# Shaping a minibinder against the HPr phosphocarrier protein

Target, an HPr family phosphocarrier protein from Enterocloster: MRRVSIKFSQPDQVAKFVRILNRYDVEASIKCGSRTVNAKSIMGVLALARSKTAPLILQTDAECPGLMEEIAPFAA

Starting binder, 87 residues: DEEIEKKIRRARSAITSIIEGARRGEDLEELIKKLEKVIEVLKEILEKSDSEEARYLYNLAKVALRLLREGYEAQQRGEPPESLFAQ

Here is the predicted structure of the unmutated complex.
């Protein structure tokens, strides 16, 4: 399991982020307080969308260098 | 300014409820109408204040509105809006 802190400075970045996640075959979630949402769901991530950092949880021990490179702009 | 802050909190709650309603399969046309009203309230707030939270919520509501309208149009074509509301 891998954790990456992410932040959306503008709400329109959510759709871009989610589309990236959907191109990779990995289970991914975002945790916000007591809630956890599927990181591949645009409306789910929008429902949590705040201008605050949240952990992205990737259910893999692999390095995933392509994915990590593409989500680097959202890394906090 | 306590009244403005209260309106901002109500707008945030309304946007969240609308988005969750869409995920549960509530009537998209009714959700769009509700969201349009929230956007008008946020416009009024932004005329009276420089709240960064109100501006963020306004932008969030506009993104959500675009997605809801796209989902509604997909439904009108007989297509599921699943690409927008995926689990």
């Amino acid at each position: 399991m891998r954790r990456v802190s992410i932040k959306f400075s503008q709400p329109d970045q959510v759709a871009k982020f989610v589309r990236i996640l959907n191109r990779y075959d990995v289970e991914a979630s975002i945790k916000c307080g007591s809630r956890t949402v599927n990181a591949k769901s645009i409306m789910g991530v929008l429902a949590l969308a705040r201008s605050k950092t949240a952990p992205l949880i990737l259910q893999t021990d692999a390095e995933c260098p392509g994915l990590m490179e593409e989500i680097a702009p959202f890394a906090a | 300014d306590e009244e403005i802050e209260k309106k901002i909190r109500r707008a945030r709650s309304a946007i969240t409820s609308i988005i969750e309603g869409a995920r549960r399969g509530e009537d998209l046309e009714e959700l769009i109408k509700k969201l349009e009203k929230v956007i008008e309230v946020l416009k009024e707030i932004l005329e009276k204040s420089d709240s960064e939270e109100a501006r963020y919520l306004y932008n969030l509501a506009k993104v959500a509105l675009r997605l809801l309208r796209e989902g509604y149009e997909a439904q009108q074509r007989g297509e599921p809006p699943e690409s927008l509301f995926a689990q």

The target site joins a nonpolar helical patch (Ile42, Met43, Leu46, Ala47) to Pro11, Asp12, the strand residue Arg35 and a loop carrying Ala49, Arg50 and Ser51. The binder meets it mainly with helices 1 and 3. All structures and outcomes here are computed predictions, untested by experiment.

## Design 1

Problem: True or false: relative to the starting binder, Thr16Val/Phe85Gln/Ala86Asn is predicted to favor binding.

Solution: True. In helix 1, Val16 grazes target Arg35 and Ala49 as well as Ala47. In helix 4, Gln85 gives up phenylalanine's packing on target Met43, and Asn86 only brushes Lys40 and Ser41. These contacts do not explain the gain, but all three mutations enter the current lead.

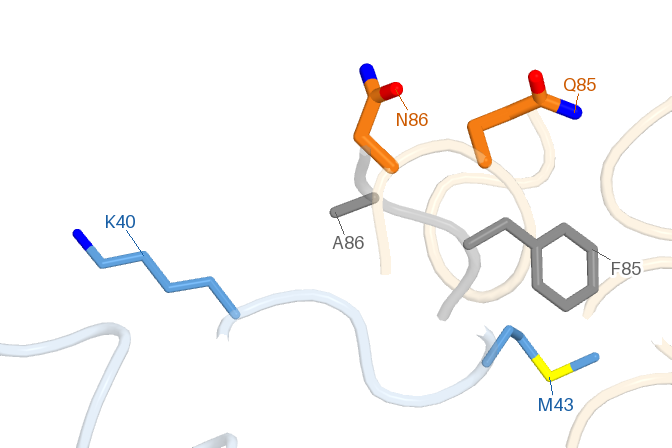
Ala86Asn and Phe85Gln near target Lys40 and Met43, with old side chains gray, new ones orange and target residues blue. These views use one predicted model apiece and draw its polar contacts as dashes; the text goes by what most predictions agree on, which may be fewer bonds.

## Design 2

Problem: Does Glu20Asp bind more tightly or more loosely than the current lead?

Solution: More tightly, by prediction, and it is kept. Both acids form a salt bridge from helix 1 to target Arg35. The shorter aspartate may let the helix settle closer, as binder Arg23 now packs on target Gly44.

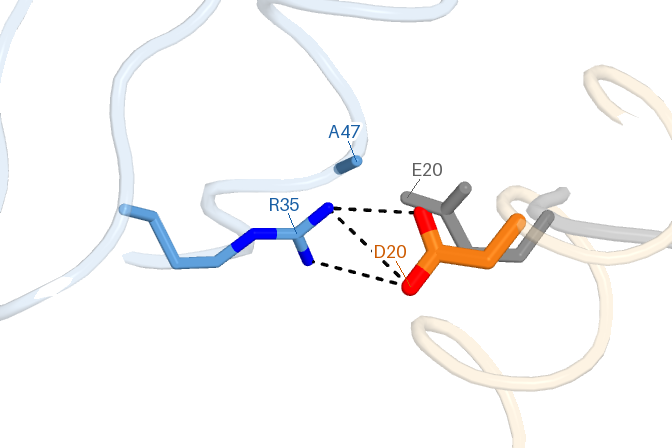
Glu20Asp with target Arg35 and Ala47.

## Design 3

Problem: Does Tyr56Leu damage the interface?

Solution: Yes, predicted binding suffers badly. From helix 3, tyrosine lies against target Ser9, Gln10, Pro11, Arg50 and Ser51. With leucine, no reliable complex emerges, perhaps because it cannot span both loops.

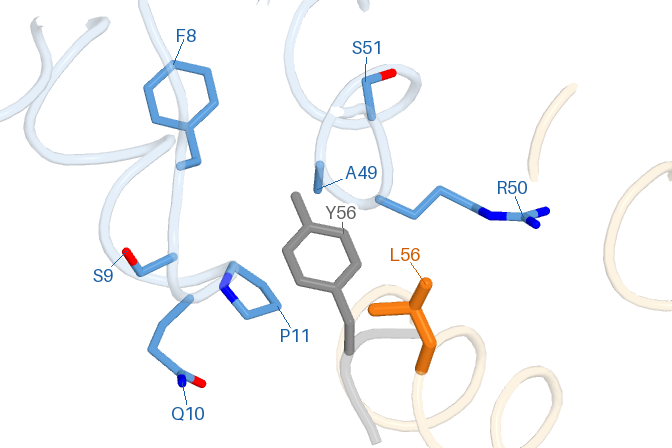
Tyr56Leu with target Ser9, Pro11 and Arg50.

## Design 4

Problem: Could Tyr56Phe/Leu68Phe weaken the interaction?

Solution: Yes, the predicted weakening is large. Phe56 keeps most ring contacts but loses target Ser9, while Phe68 presses on target Met43, which leucine only grazed. Either the missing hydroxyl or the added bulk could be responsible.

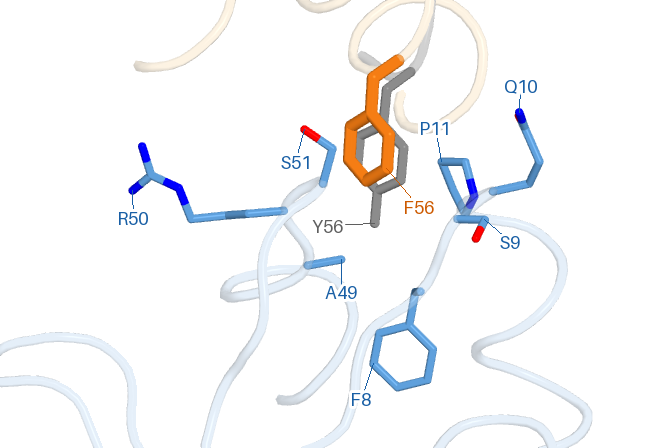
Tyr56Phe with target Ser9, Pro11 and Arg50.

## Design 5

Problem: True or false: Ala22Leu/Gln87Ala is expected to favor binding.

Solution: False; predicted binding declines. Leu22 in helix 1 leans harder on target Met43, while neighboring binder Arg23 loses both Met43 and Gly44, suggesting crowding. The binder's last residue also loses its backbone hydrogen bond to target Asn38.

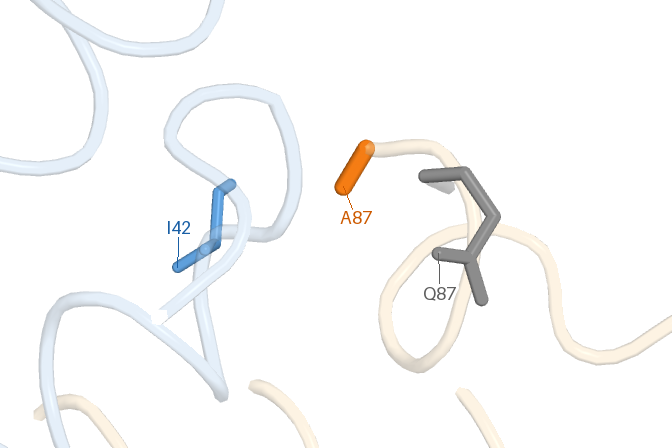
Gln87Ala near target Ile42, with the old binder laid onto the new pose.

## Design 6

Problem: Does Ala22Val bind more tightly or more loosely than the current lead?

Solution: More loosely, as modelled. Valine packs on target Met43, which alanine scarcely reaches, but binder Arg23 loses target Gly44 and binder Leu67 loses Met43. Extra bulk here seems to displace other contacts.

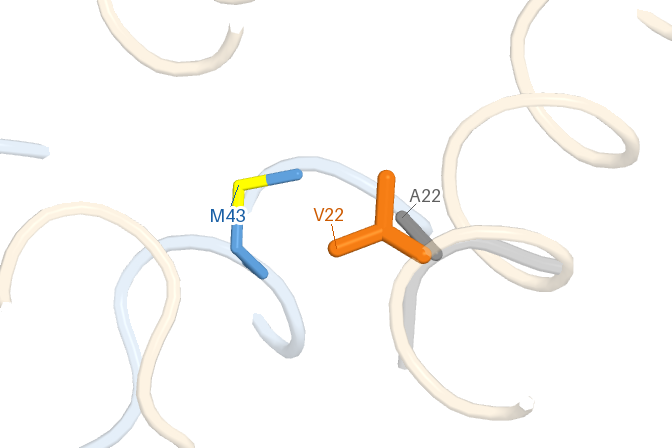
Ala22Val with target Met43.

## Design 7

Problem: Does Arg12Met/Asn86Arg damage the interface?

Solution: Yes, predicted binding falls sharply. In helix 1, Arg12 packs on target Ala49 and Arg50 despite the nearby like charge, whereas methionine only skims Ala49. Arg86 rests on target Ser41 but loses the backbone hydrogen bond to it. Both losses may contribute.

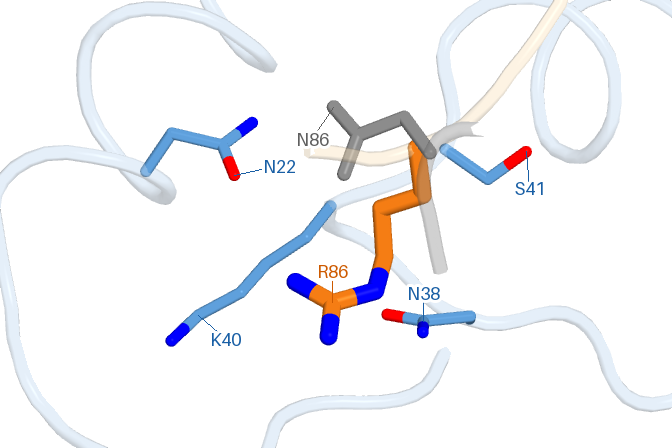
Asn86Arg with target Asn38, Lys40 and Ser41.

## Design 8

Problem: Could Ile19Thr/Arg23Asn/Leu84Tyr weaken the interaction?

Solution: Yes, greatly, according to the prediction. Smaller, polar Thr19 keeps target Met43 and Ala47 but loses Leu46, and Tyr84 leaves Met43. Asn23 removes a positive charge near target Arg35 and hydrogen-bonds to the Met43 backbone, but this apparently cannot offset the lost nonpolar packing.

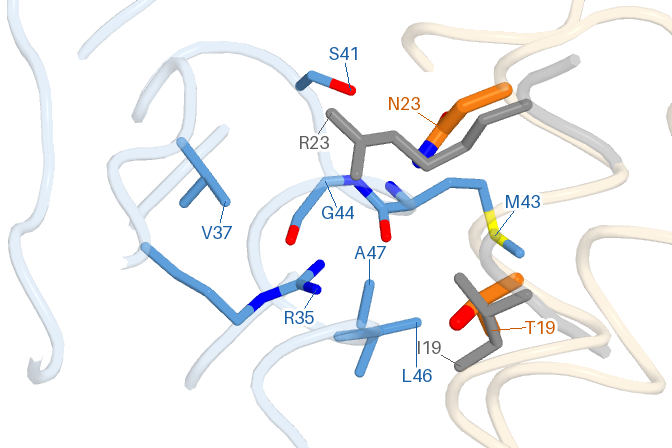
Arg23Asn and Ile19Thr with target Arg35, Met43, Leu46 and Ala47.

## Design 9

Problem: True or false: Ser51Asn/Leu84Ile is predicted to favor binding.

Solution: False; it is expected to weaken binding. Binder position 51, in a loop, makes no lasting target contact either way. Ile84 in helix 4 loses leucine's packing on target Met43, though the two mutations' effects cannot be separated.

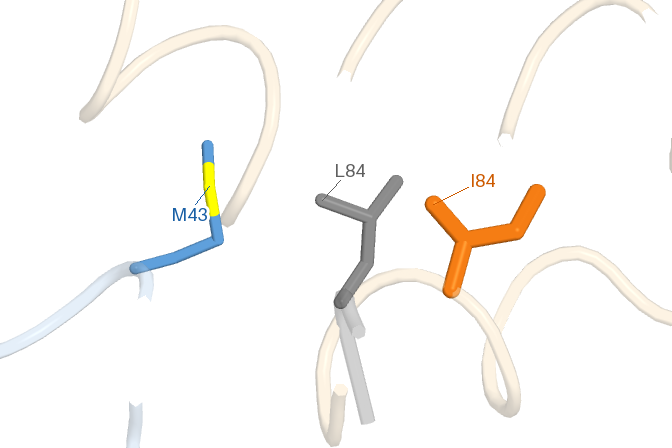
Leu84Ile with target Met43.

## Design 10

Problem: Does Ala22Gly/Asn59Ile bind more tightly or more loosely than the current lead?

Solution: The prediction is looser binding. Ile59 in helix 3 packs on target Pro11, as asparagine does. Gly22 loses alanine's light touch on target Met43 and may destabilize helix 1.

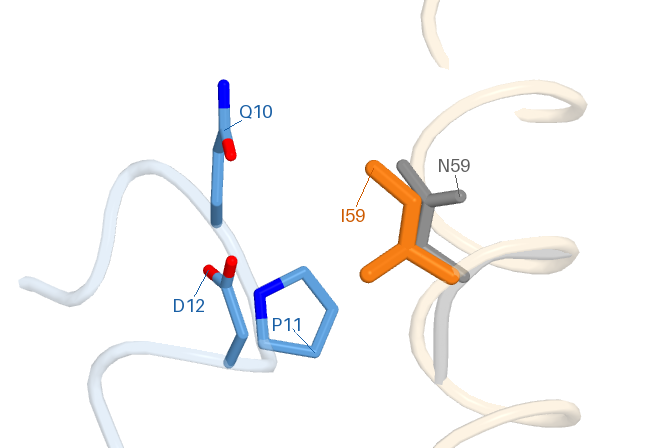
Asn59Ile with target Gln10, Pro11 and Asp12.

## Design 11

Problem: Does Ala64Val/Leu84Ile damage the interface?

Solution: No, predicted binding improves, and both mutations are kept. Val64 in helix 3 just reaches target Leu46, while Ile84 only grazes Met43. Binder Gln87 gains a backbone hydrogen bond to target Ser41 and packs on Ile42. Leu84Ile also appears in the weaker Design 9, so Val64 is a plausible contributor, though it is never tested alone.

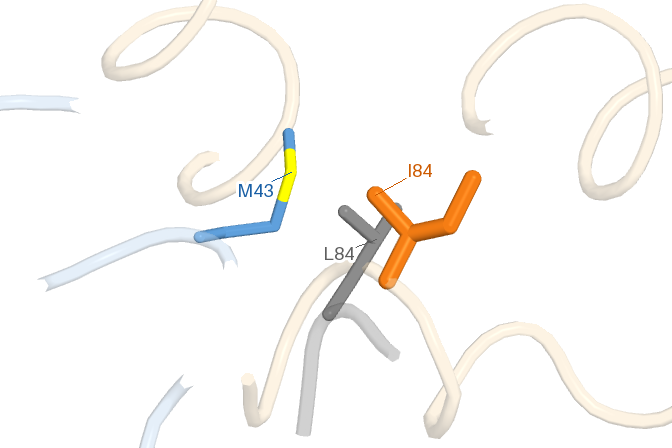
Leu84Ile with target Met43.

## Design 12

Problem: Could Tyr56Phe/Asn59Thr weaken the interaction?

Solution: Yes, the computed loss is large. Thr59 still packs on target Pro11, but Phe56 loses target Ser9 and tyrosine's hydrogen bond to the Arg50 backbone. Together with Design 4, this suggests the hydroxyl matters, although neither design isolates it.

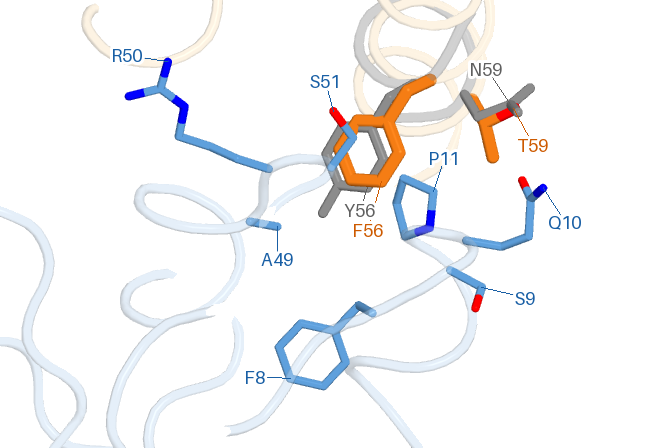
Tyr56Phe and Asn59Thr with target Ser9, Pro11 and Arg50.

## Design 13

Problem: True or false: Val16Thr/Asp20Glu/Leu60Glu is expected to favor binding.

Solution: False; predicted binding is far weaker. Thr16 gains a hydrogen bond and Glu60 a salt bridge, both to target Arg50. However, Glu60 abandons leucine's packing on target Leu46 and Ala49, and Glu20 loses the Arg35 salt bridge. Placing a charge against this nonpolar patch is probably costly.

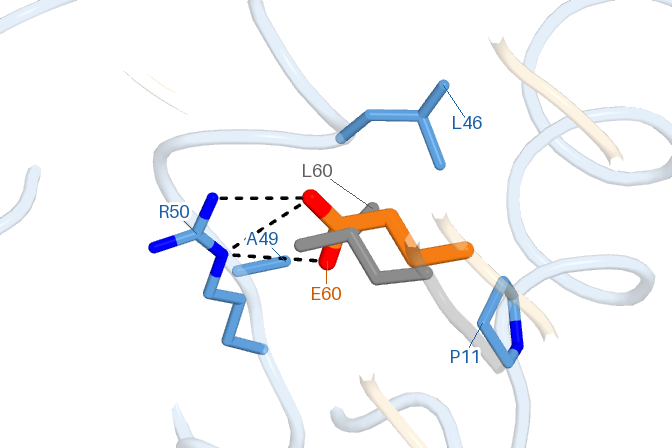
Leu60Glu with target Pro11, Leu46, Ala49 and Arg50.

## Design 14

Problem: Does Leu60Met/Val63Phe/Leu67Val bind more tightly or more loosely than the current lead?

Solution: Far more loosely, by prediction, with no dependable binding arrangement. The original helix 3 residues cover target Pro11, Asp12, Ile42, Leu46 and Ala49. All three replacements are nonpolar, so the trouble is probably shape.

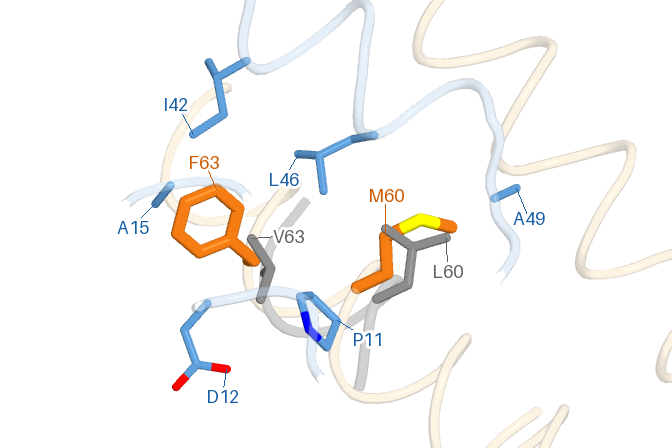
Leu60Met and Val63Phe with target Pro11, Asp12, Ile42 and Leu46.

## Design 15

Problem: Does Arg23Tyr/Leu57Tyr damage the interface?

Solution: Yes, severely in the prediction, which leaves the binder's placement uncertain. Arg23 rests on target Met43 and Leu57 skims target Ala49. Rigid rings may not fit, but there are no trustworthy new contacts to check.

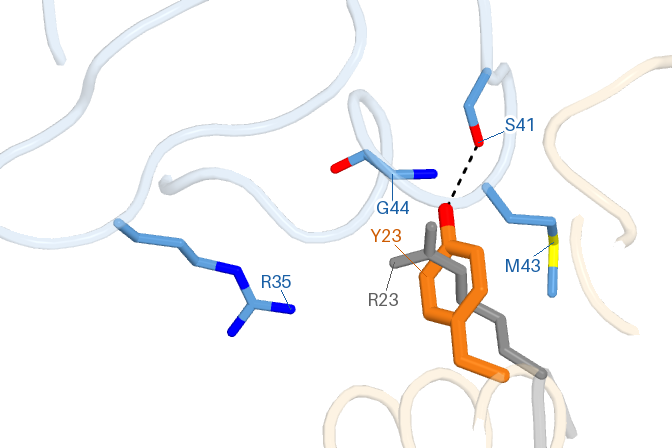
Arg23Tyr with target Arg35, Met43 and Gly44.

## Design 16

Problem: Could Arg9Glu/Val63Ile weaken the interaction?

Solution: Unlikely; it is predicted to strengthen it, and both mutations are kept. Glu9 in helix 1 lightly touches target Arg50, where arginine made no lasting contact, and its opposite charge may help. Ile63 keeps target Pro11 and Asp12 but loses Leu46. Binder Arg12 gains a hydrogen bond to the target Ala49 backbone. Neither mutation can be credited alone.

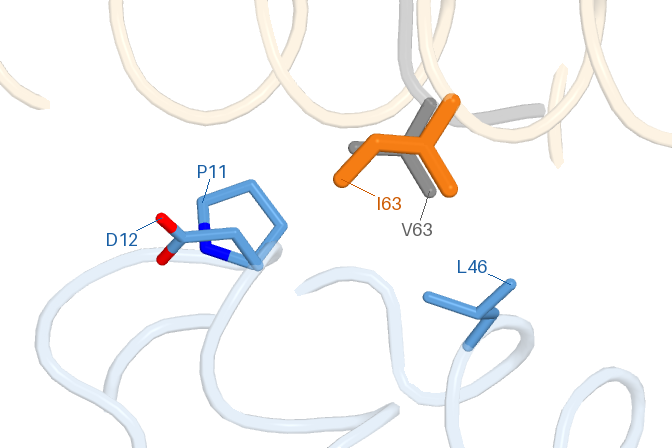
Val63Ile with target Pro11, Asp12 and Leu46.

## The final binder

Design 16 is the best overall, predicted to bind far better than the start through a confidently modelled interface. It carries Arg9Glu/Thr16Val/Glu20Asp/Val63Ile/Ala64Val/Leu84Ile/Phe85Gln/Ala86Asn.

Final sequence: DEEIEKKIERARSAIVSIIDGARRGEDLEELIKKLEKVIEVLKEILEKSDSEEARYLYNLAKIVLRLLREGYEAQQRGEPPESIQNQ

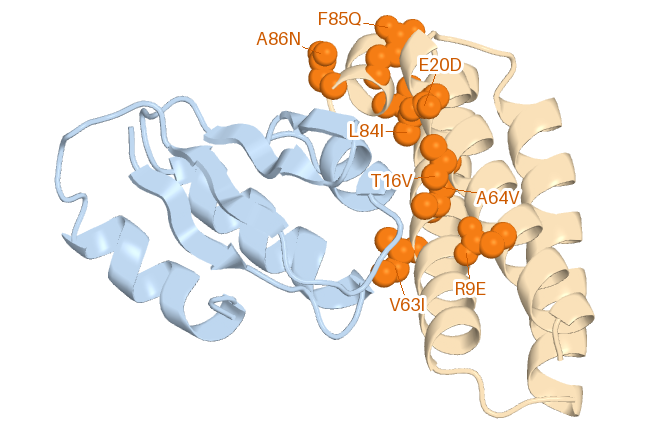
The whole final complex, target pale blue and binder pale orange, with side chains that differ from the start as orange spheres.

## What this target wants

The predictions favor aliphatic side chains at binder positions 19, 60 and 63, covering target Pro11, Met43, Leu46 and Ala47. They favor tyrosine at 56, with its ring between the target loops and a hydrogen bond to the Arg50 backbone, and a short acid at 20 facing target Arg35. Alanine suits position 22, beside target Met43.

The best designs also keep Arg12 against target Ala49 and Arg50, Arg23 on Met43, Asn59 on Pro11 and Gln87 by Ser41 and Ile42, although none of these is tested alone.

The predictions argue against replacing Tyr56 or enlarging position 22. Less certainly, since the mutations come in groups, they disfavor polar residues at 19 or 60 and new aromatic rings at 23, 57, 63 or 68.